Designing a minibinder for a putative ABC transporter ATP-binding protein

The target is a putative ABC transport system ATP-binding protein from Actinomycetes, or possibly one domain of it.

Target sequence: MEFACELLGVRKTYGDRPVLTDFDLRIRKGEFVVLTGASGTGKSTVLNLIGLLDAPDSGQVRILGEQAPRPRTRAANLQRRYRLGYLFQNFALIDNESVAHNLRVALTYAERGTPKRERIAQALARVGMPGAGDRRVFSLSGGEQQRVAVARLLLKPCDIVLADEPTGSLDAENREVILDLLGKLNESGKTIIVATHDDAVAERCSRVEVLCTRRPTGRNQKQ

Starting binder sequence: DEEDEEDLKELKRFYKKMEKKAERIEKEVKKGNKKFEKQLKYIKAYLVEIKDLYEDLLELLDE

Modelled complex:
């Protein structure tokens, strides 16, 4: 019973606006957790803290049982490189490059001699895009681009997948494909953490965590 | 070796293109378009990772 990540007594403020106050969250390895709540309640902030893209103002963040390194350090780079995977909308794809080129970067960390072309073809088949390697990303629909982003996750080493509104711009058919793929990643043992307001995603998860508006003095009110 | 030299070339090419994308997104953030702020943060961290790996591979080839 090991944790994938823990936020313990976390405080985070942007300027004068507190976003997280005395915030606790523990996620076990292999969970599929949905973070939900109104805009501005801290969903993206929680993902950024777990993803080592930001640091808490106070409190503790732990990743796979270890204290999280500061975001702008080599230790944080190594954690993101080997342990963390992001599924944003398709912003991390190079539009004027081929699908295969965009996927090859995920295999830079692979051992020398890895059959990269075969690995890419297999990942594309798994996301329902067999043979798409030579297509330019700009020729793809938004749903196809999101499938390429998932294929890149399949190729990258990671234990924890962080997804921010992964289906927010997709039609119903493509949404179901992405949700199925996230479910398969979770079944393979990965921890999935999704920030969304989409009820269909909440129906697929093992746990829903509802974030509320900030409570500036919540710790001092406990008995 | 030739696989490592190809990886360096591809990393450098990918880095340059992602850097240009980051510059476009940064302009949107400066105009006040807040929806791009988290994408910019992620892309900047990713650029650091790629550069770090490029420098590691470059040192390996110089040996």
């Amino acid at each position: 019973m090991e944790f994938a990540c823990e936020l313990l007594g976390v405080r985070k403020t942007y300027g004068d606006r507190p976003v997280l106050t005395d915030f606790d969250l523990r996620i076990r390895k292999g969970e599929f957790v949905v973070l939900t709540g109104a805009s501005g309640t801290g969903k993206s902030t929680v993902l950024n803290l777990i993803g080592l893209l930001d640091a808490p103002d106070s409190g503790q963040v732990r990743i796979l049982g270890e204290q999280a390194p500061r975001p702008r350090t080599r230790a944080a780079n190594l954690q993101r490189r080997y342990r963390l995977g992001y599924l944003f909308q398709n912003f991390a794809l190079i539009d004027n490059e081929s699908v295969a080129h965009n996927l090859r970067v995920a295999l830079t960390y692979a051992e020398r001699g890895t059959p990269k072309r075969e690995r890419i073809a297999q990942a594309l088949a798994r996301v329902g895009m067999p043979g798409a390697g030579d297509r330019r990303v700009f020729s793809l629909s938004g749903g196809e681009q999101q499938r390429v982003a998932v294929a890149r996750l399949l190729l990258k080493p990671c234990d924890i997948v962080l997804a921010d509104e992964p289906t927010g711009s997709l039609d119903a058919e493509n949404r179901e494909v992405i949700l199925d793929l996230l479910g398969k990643l979770n079944e393979s043992g990965k921890t999935i953490i999704v920030a969304t307001h989409d009820d269909a995603v909440a129906e697929r998860c093992s746990r829903v965590e509802v974030l509320c508006t900030r409570r500036p003095t919540g710790r001092n009110q406990k008995q | 070796d030739e696989e490592d030299e190809e990886d360096l070339k591809e990393l450098k090419r990918f880095y340059k293109k992602m850097e240009k994308k980051a510059e476009r997104i940064e302009k949107e953030v400066k105009k006040g378009n807040k929806k791009f702020e988290k994408q910019l943060k992620y892309i900047k961290a990713y650029l650091v990772e790629i550069k770090d790996l490029y420098e590691d591979l470059l040192e390996l080839l110089d040996e």

All structures and binding outcomes here are computed predictions, not measurements.

1. Problem: What does L11F/F14R, in the binder's first helix, do to the starting design, our baseline? Solution: It is predicted to weaken binding greatly. In the baseline, L11 rests against target V105, and F14 against target I94 and N102. The candidate cannot be placed reliably, so its contacts are unknown. Extra bulk or a charge on a largely nonpolar patch could be responsible, but the swaps cannot be judged separately.

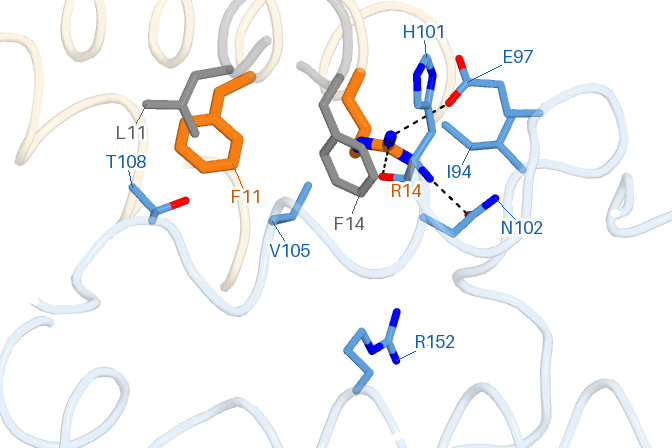
L11F/F14R near target I94, N102 and V105, with old side chains in gray, new ones in orange and target residues in blue. Here and below, any dashes link polar atoms that lie close in one sampled model; the text goes by what most predictions agree on, which may be fewer bonds.

2. Problem: How does L53H, in the binder's second helix, fare? Solution: It is predicted to strengthen binding. Leucine lies against target Y109. Histidine keeps that contact, adds R81 and T108, and hydrogen-bonds to R81 and the T108 backbone. A ring that can both pack and hydrogen-bond seems to suit this partly polar site. L53H joins the baseline.

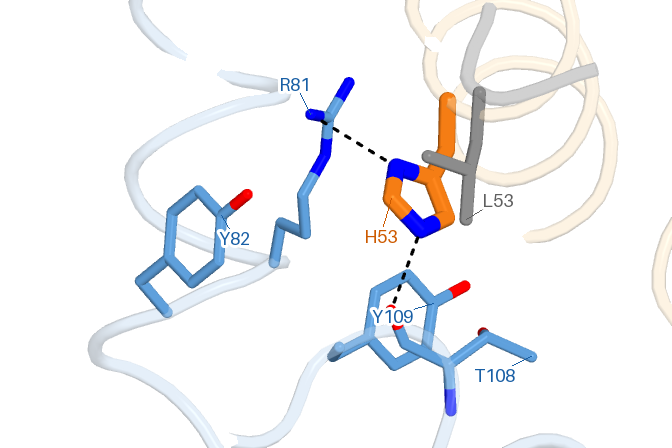
L53H with target R81, T108 and Y109.

3. Problem: What follows from K38R, in the second helix? Solution: The candidate ranks about level with the baseline. Both lysine and arginine hydrogen-bond to target S44 and form a salt bridge with target D164. Arginine also leans against D164, but either positive side chain appears to serve. K38 stays.

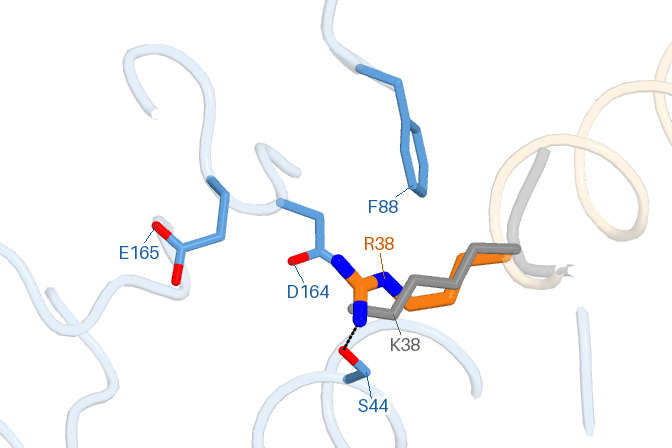
K38R with target S44 and D164.

4. Problem: And K41I, about a turn further along? Solution: Predicted binding is essentially unchanged. Lysine lies along target L53 and pairs with target D54, whereas isoleucine only grazes that leucine. The salt bridge may be dispensable, or a new hydrogen bond from binder E49 to the target R81 backbone may compensate. The swap is not kept.

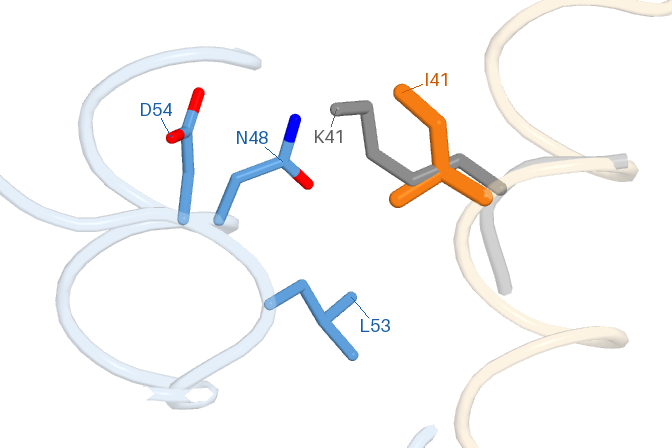
K41I with target L53 and D54.

5. Problem: What comes of E3Q/I50L, one swap in each helix? Solution: The pair is predicted to be harmless, with no gain. Glutamine still touches target R112 but lacks glutamate's salt bridge. Position 50 remains marginal, brushing target Y109 and now V105. Binder H53 also loses its hydrogen bond to target R81, so neither lost bond looks essential. The baseline stands.

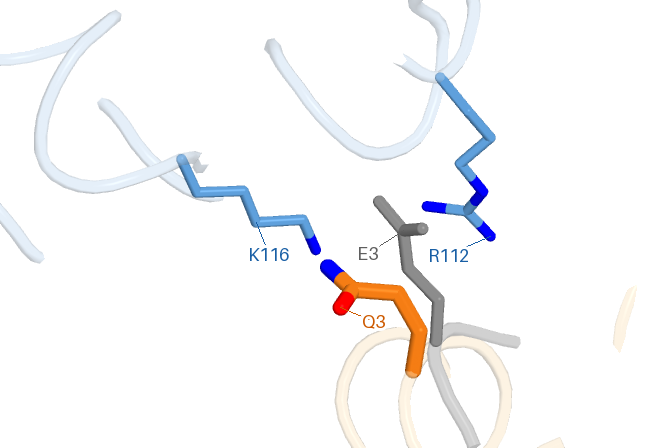
E3Q with target R112 and K116.

6. Problem: Where does R13I, in the first helix, rank? Solution: It ranks about the same as the baseline. Arginine pairs with target E97 and lies against H101, while isoleucine just skims H101. New links from binder K21 to target D95 and from binder Q39 to the target N90 backbone may offset the loss. R13 remains.

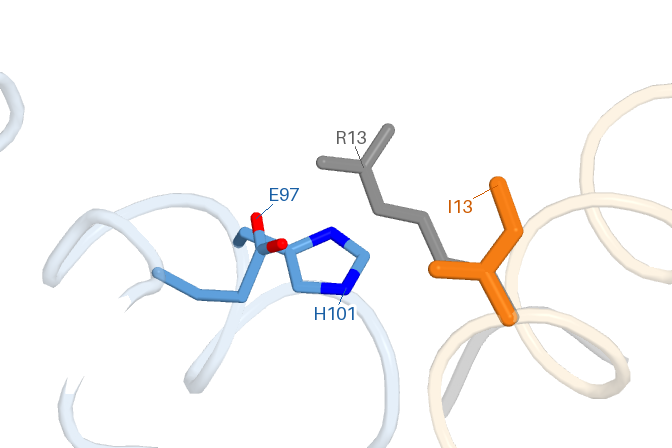
R13I with target E97 and H101.

7. Problem: What is the effect of L11A, in the first helix? Solution: The candidate is expected to be a much weaker binder. Leucine sits against target T108 in this baseline, and alanine makes no lasting contact. The binder shifts, gaining some contacts, while its D7, R13 and K38 lose interactions with target T108, H101 and S44, respectively. Leucine's bulk probably helps seat the helix, and it stays.

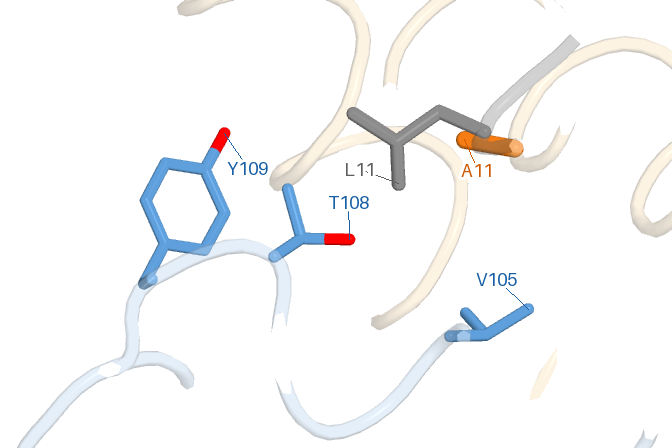
L11A with target V105, T108 and Y109.

8. Problem: Does Q39E, in the second helix, change the picture? Solution: It is predicted to leave binding much as it is. Glutamine rests against target F91, whereas glutamate hydrogen-bonds to the target A92 backbone, and binder Y46 loses contact with A92. This looks like an even trade along the target's loop, and Q39 is retained.

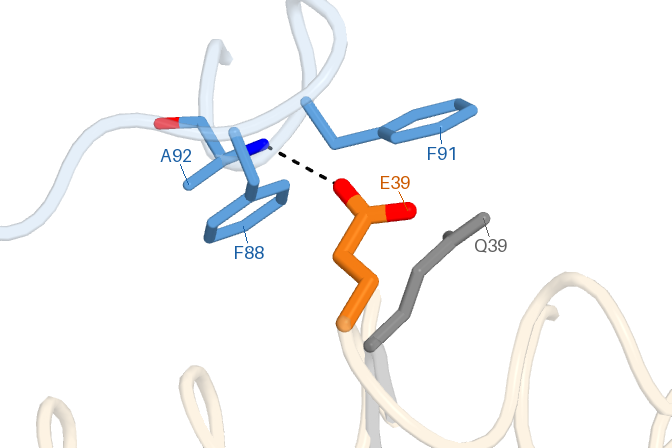
Q39E with target F91 and A92.

9. Problem: How does E3V/E49Q, spanning both helices, compare? Solution: It ranks neither clearly higher nor lower. Valine gives up glutamate's salt bridge with target R112. Q49 stays against target R80 and R81 and adds hydrogen bonds to Y109 and the R81 backbone. Binder D52 exchanges its salt bridges with target R74 and R81 for a hydrogen bond to N77. Gains and losses may cancel, and neither swap is kept.

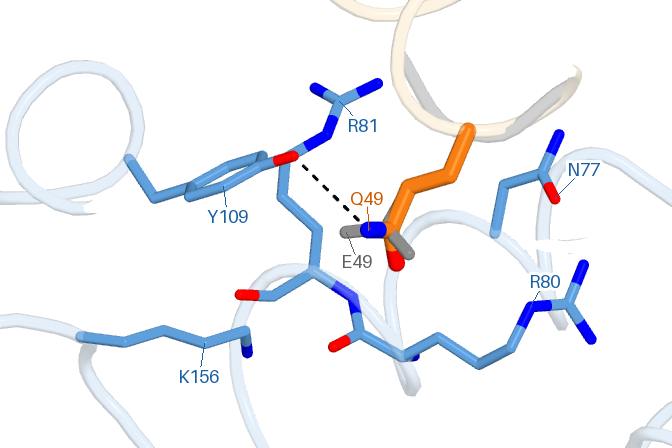
E49Q with target R80, R81 and Y109.

10. Problem: What happens with E10V, in the first helix? Solution: It is predicted to improve binding. Glutamate hydrogen-bonds to target H101 and forms a salt bridge with R104. Valine instead nestles against target R104, V105 and T108, while binder D7 takes over the pairing with R104. Broader nonpolar contact plausibly outweighs the lost bonds, including those from binder E3 to target R112 and from binder H53 to target R81. E10V enters the baseline.

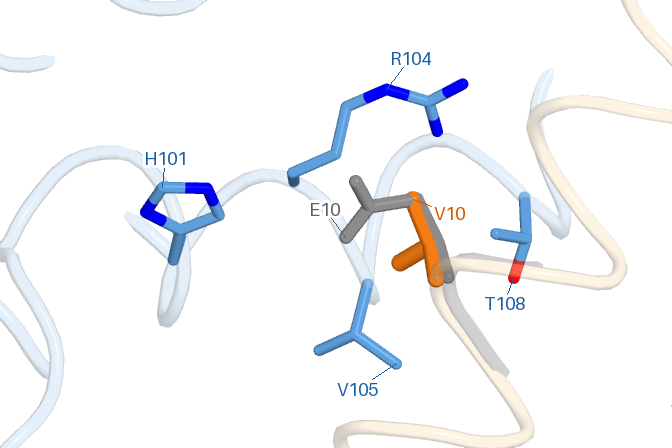
E10V with target H101, R104, V105 and T108.

11. Problem: What about L11H, next door? Solution: It is predicted to impair binding severely. Like leucine, histidine touches target T108, and it adds a hydrogen bond there and contact with V105. However, binder V10 loses its hold on target R104 and V105, and binder D7 leaves T108. Together with the alanine result, this suggests that position 11 needs leucine's size and nonpolar shape to keep its neighbors seated. L11 stays.

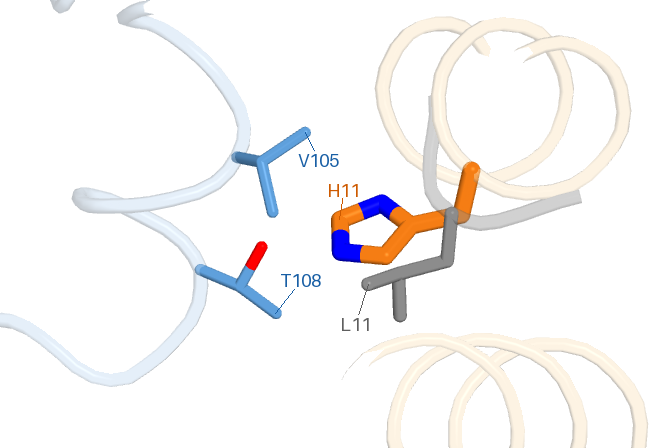
L11H with target V105 and T108.

12. Problem: What does Y46W/D52E, in the second helix, bring? Solution: The candidate is expected to be a stronger binder. Tyrosine hardly reaches target V105 and R152, whereas the larger tryptophan settles against both and hydrogen-bonds to Y109. The longer E52 keeps aspartate's salt bridge with target R74, loses the one with R81 and adds a hydrogen bond to N77. Better filling and longer reach could each help, but neither swap is tested alone. Both join the baseline.

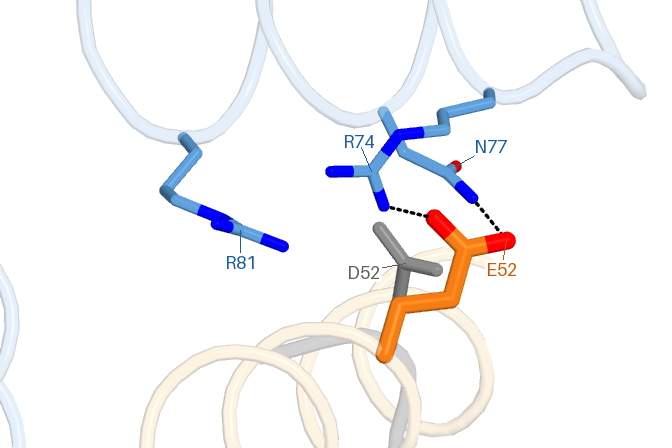
D52E with target R74, N77 and R81.

13. Problem: How does M18L, in the first helix, do? Solution: It is predicted to be neither helpful nor harmful. Methionine and leucine both lie against target I94, and binder K21 picks up contact with target A92. Either medium-sized nonpolar side chain seems adequate. M18 stays.

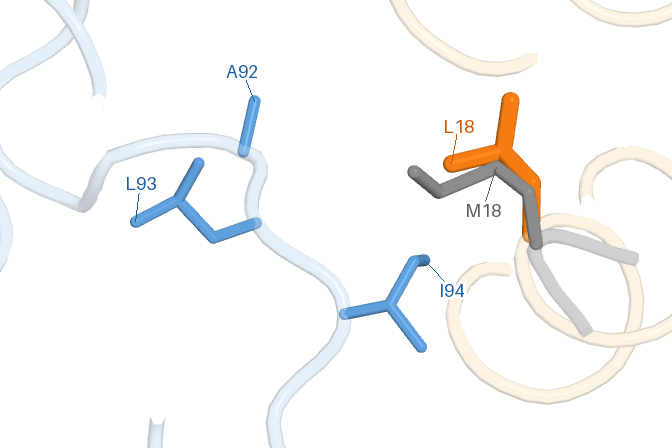
M18L with target A92, L93 and I94.

14. Problem: What results from D7K/R13D, a pair of charge reversals in the first helix? Solution: The ranking hardly moves. Position 7 loses its salt bridges with target R104 and K116, still touches T108 and hydrogen-bonds to the A110 backbone. Position 13 trades its salt bridge with target E97 for a hydrogen bond to H101. Binder E3 and E6 lose salt bridges too, which suggests that these charge pairs are replaceable. The baseline is unchanged.

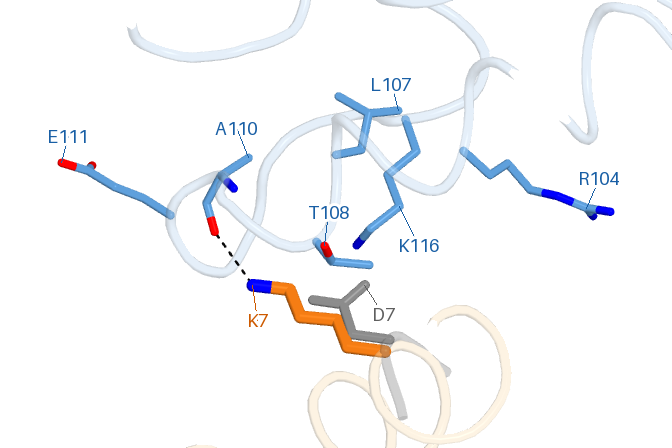
D7K with target R104, T108, A110 and K116.

15. Problem: What if the first helix carries M18L/K27R? Solution: Binding is predicted to stay about the same. Leucine again takes methionine's place against target I94, and neither lysine nor arginine at position 27 engages the target consistently. The result matches M18L alone, so K27R appears neutral. Neither is carried forward.

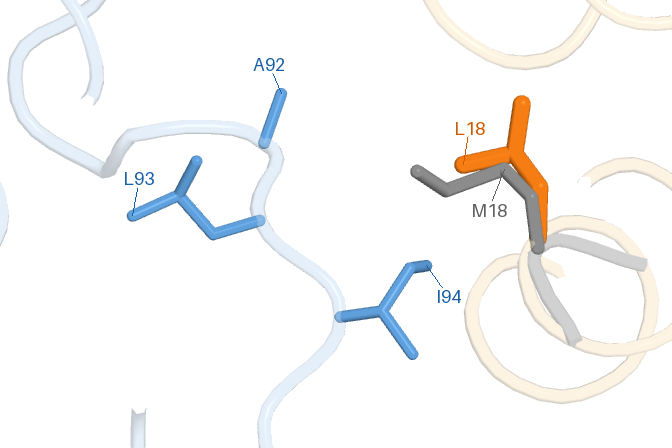
M18L with target A92, L93 and I94.

16. Problem: Where does K41F, in the second helix, land? Solution: It ranks far lower than the baseline. Phenylalanine keeps lysine's contact with target L53 and adds N48, but cannot form the salt bridge with D54. At the other end of the interface, binder E3, E6 and D7 lose interactions with target R112, R104 and T108, respectively. Isoleucine also drops the D54 pairing and is tolerated in an earlier baseline, so the bulky ring is the likelier cause, perhaps by nudging the whole binder. K41 stays.

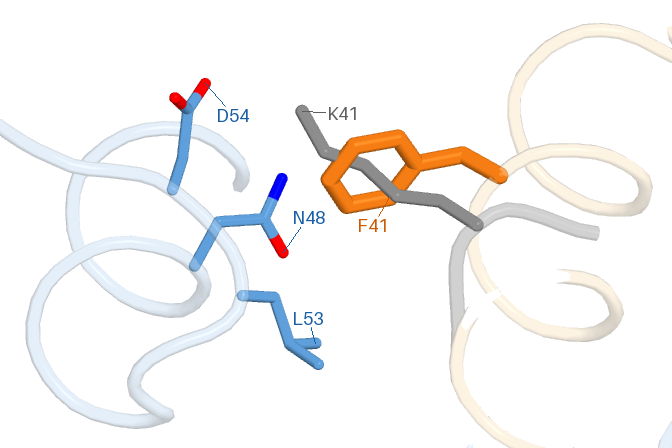
K41F with target N48, L53 and D54.

17. Problem: What does F36Y/A45N, in the second helix, achieve? Solution: It makes little difference to predicted binding. F36 has no persistent partner, and tyrosine only brushes target N90. A45 lightly touches target L53, N77 and R80, while asparagine rests on that leucine alone. These modest changes seem to add little, and neither is adopted.

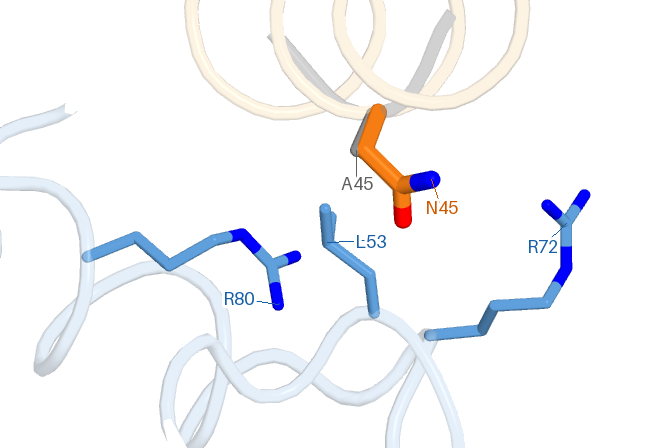
A45N with target L53 and R80.

The best design carries E10V/Y46W/D52E/L53H. It ranks far higher than the starting design, and its interface is predicted with confidence.

Final binder sequence: DEEDEEDLKVLKRFYKKMEKKAERIEKEVKKGNKKFEKQLKYIKAWLVEIKEHYEDLLELLDE

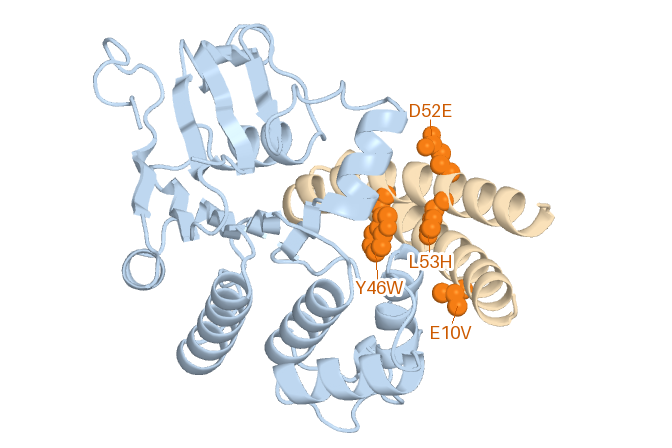
The final complex, with the target in pale blue, the binder in pale orange and side chains that differ from the start as orange spheres.

What does this target want from a binder? On the first helix, the predictions favor a nonpolar face: V10 and L11 against the target's R104, V105 and T108 patch, F14 against target I94 and V105, and methionine or leucine at 18 against I94.

On the second helix, they favor histidine at 53, which both packs and hydrogen-bonds among target R81, T108 and Y109. They also favor, as a pair, tryptophan at 46 against target V105 and R152 and glutamate at 52 beside target R74 and N77. Lysine or arginine at 38 suits target D164. Binder Y42 lies against target Y86 and F88, though it is never varied.

The charges at binder positions 3, 7 and 13 look negotiable. The predictions argue against a tiny or polar side chain at 11, the L11F/F14R combination and a bulky aromatic ring at 41.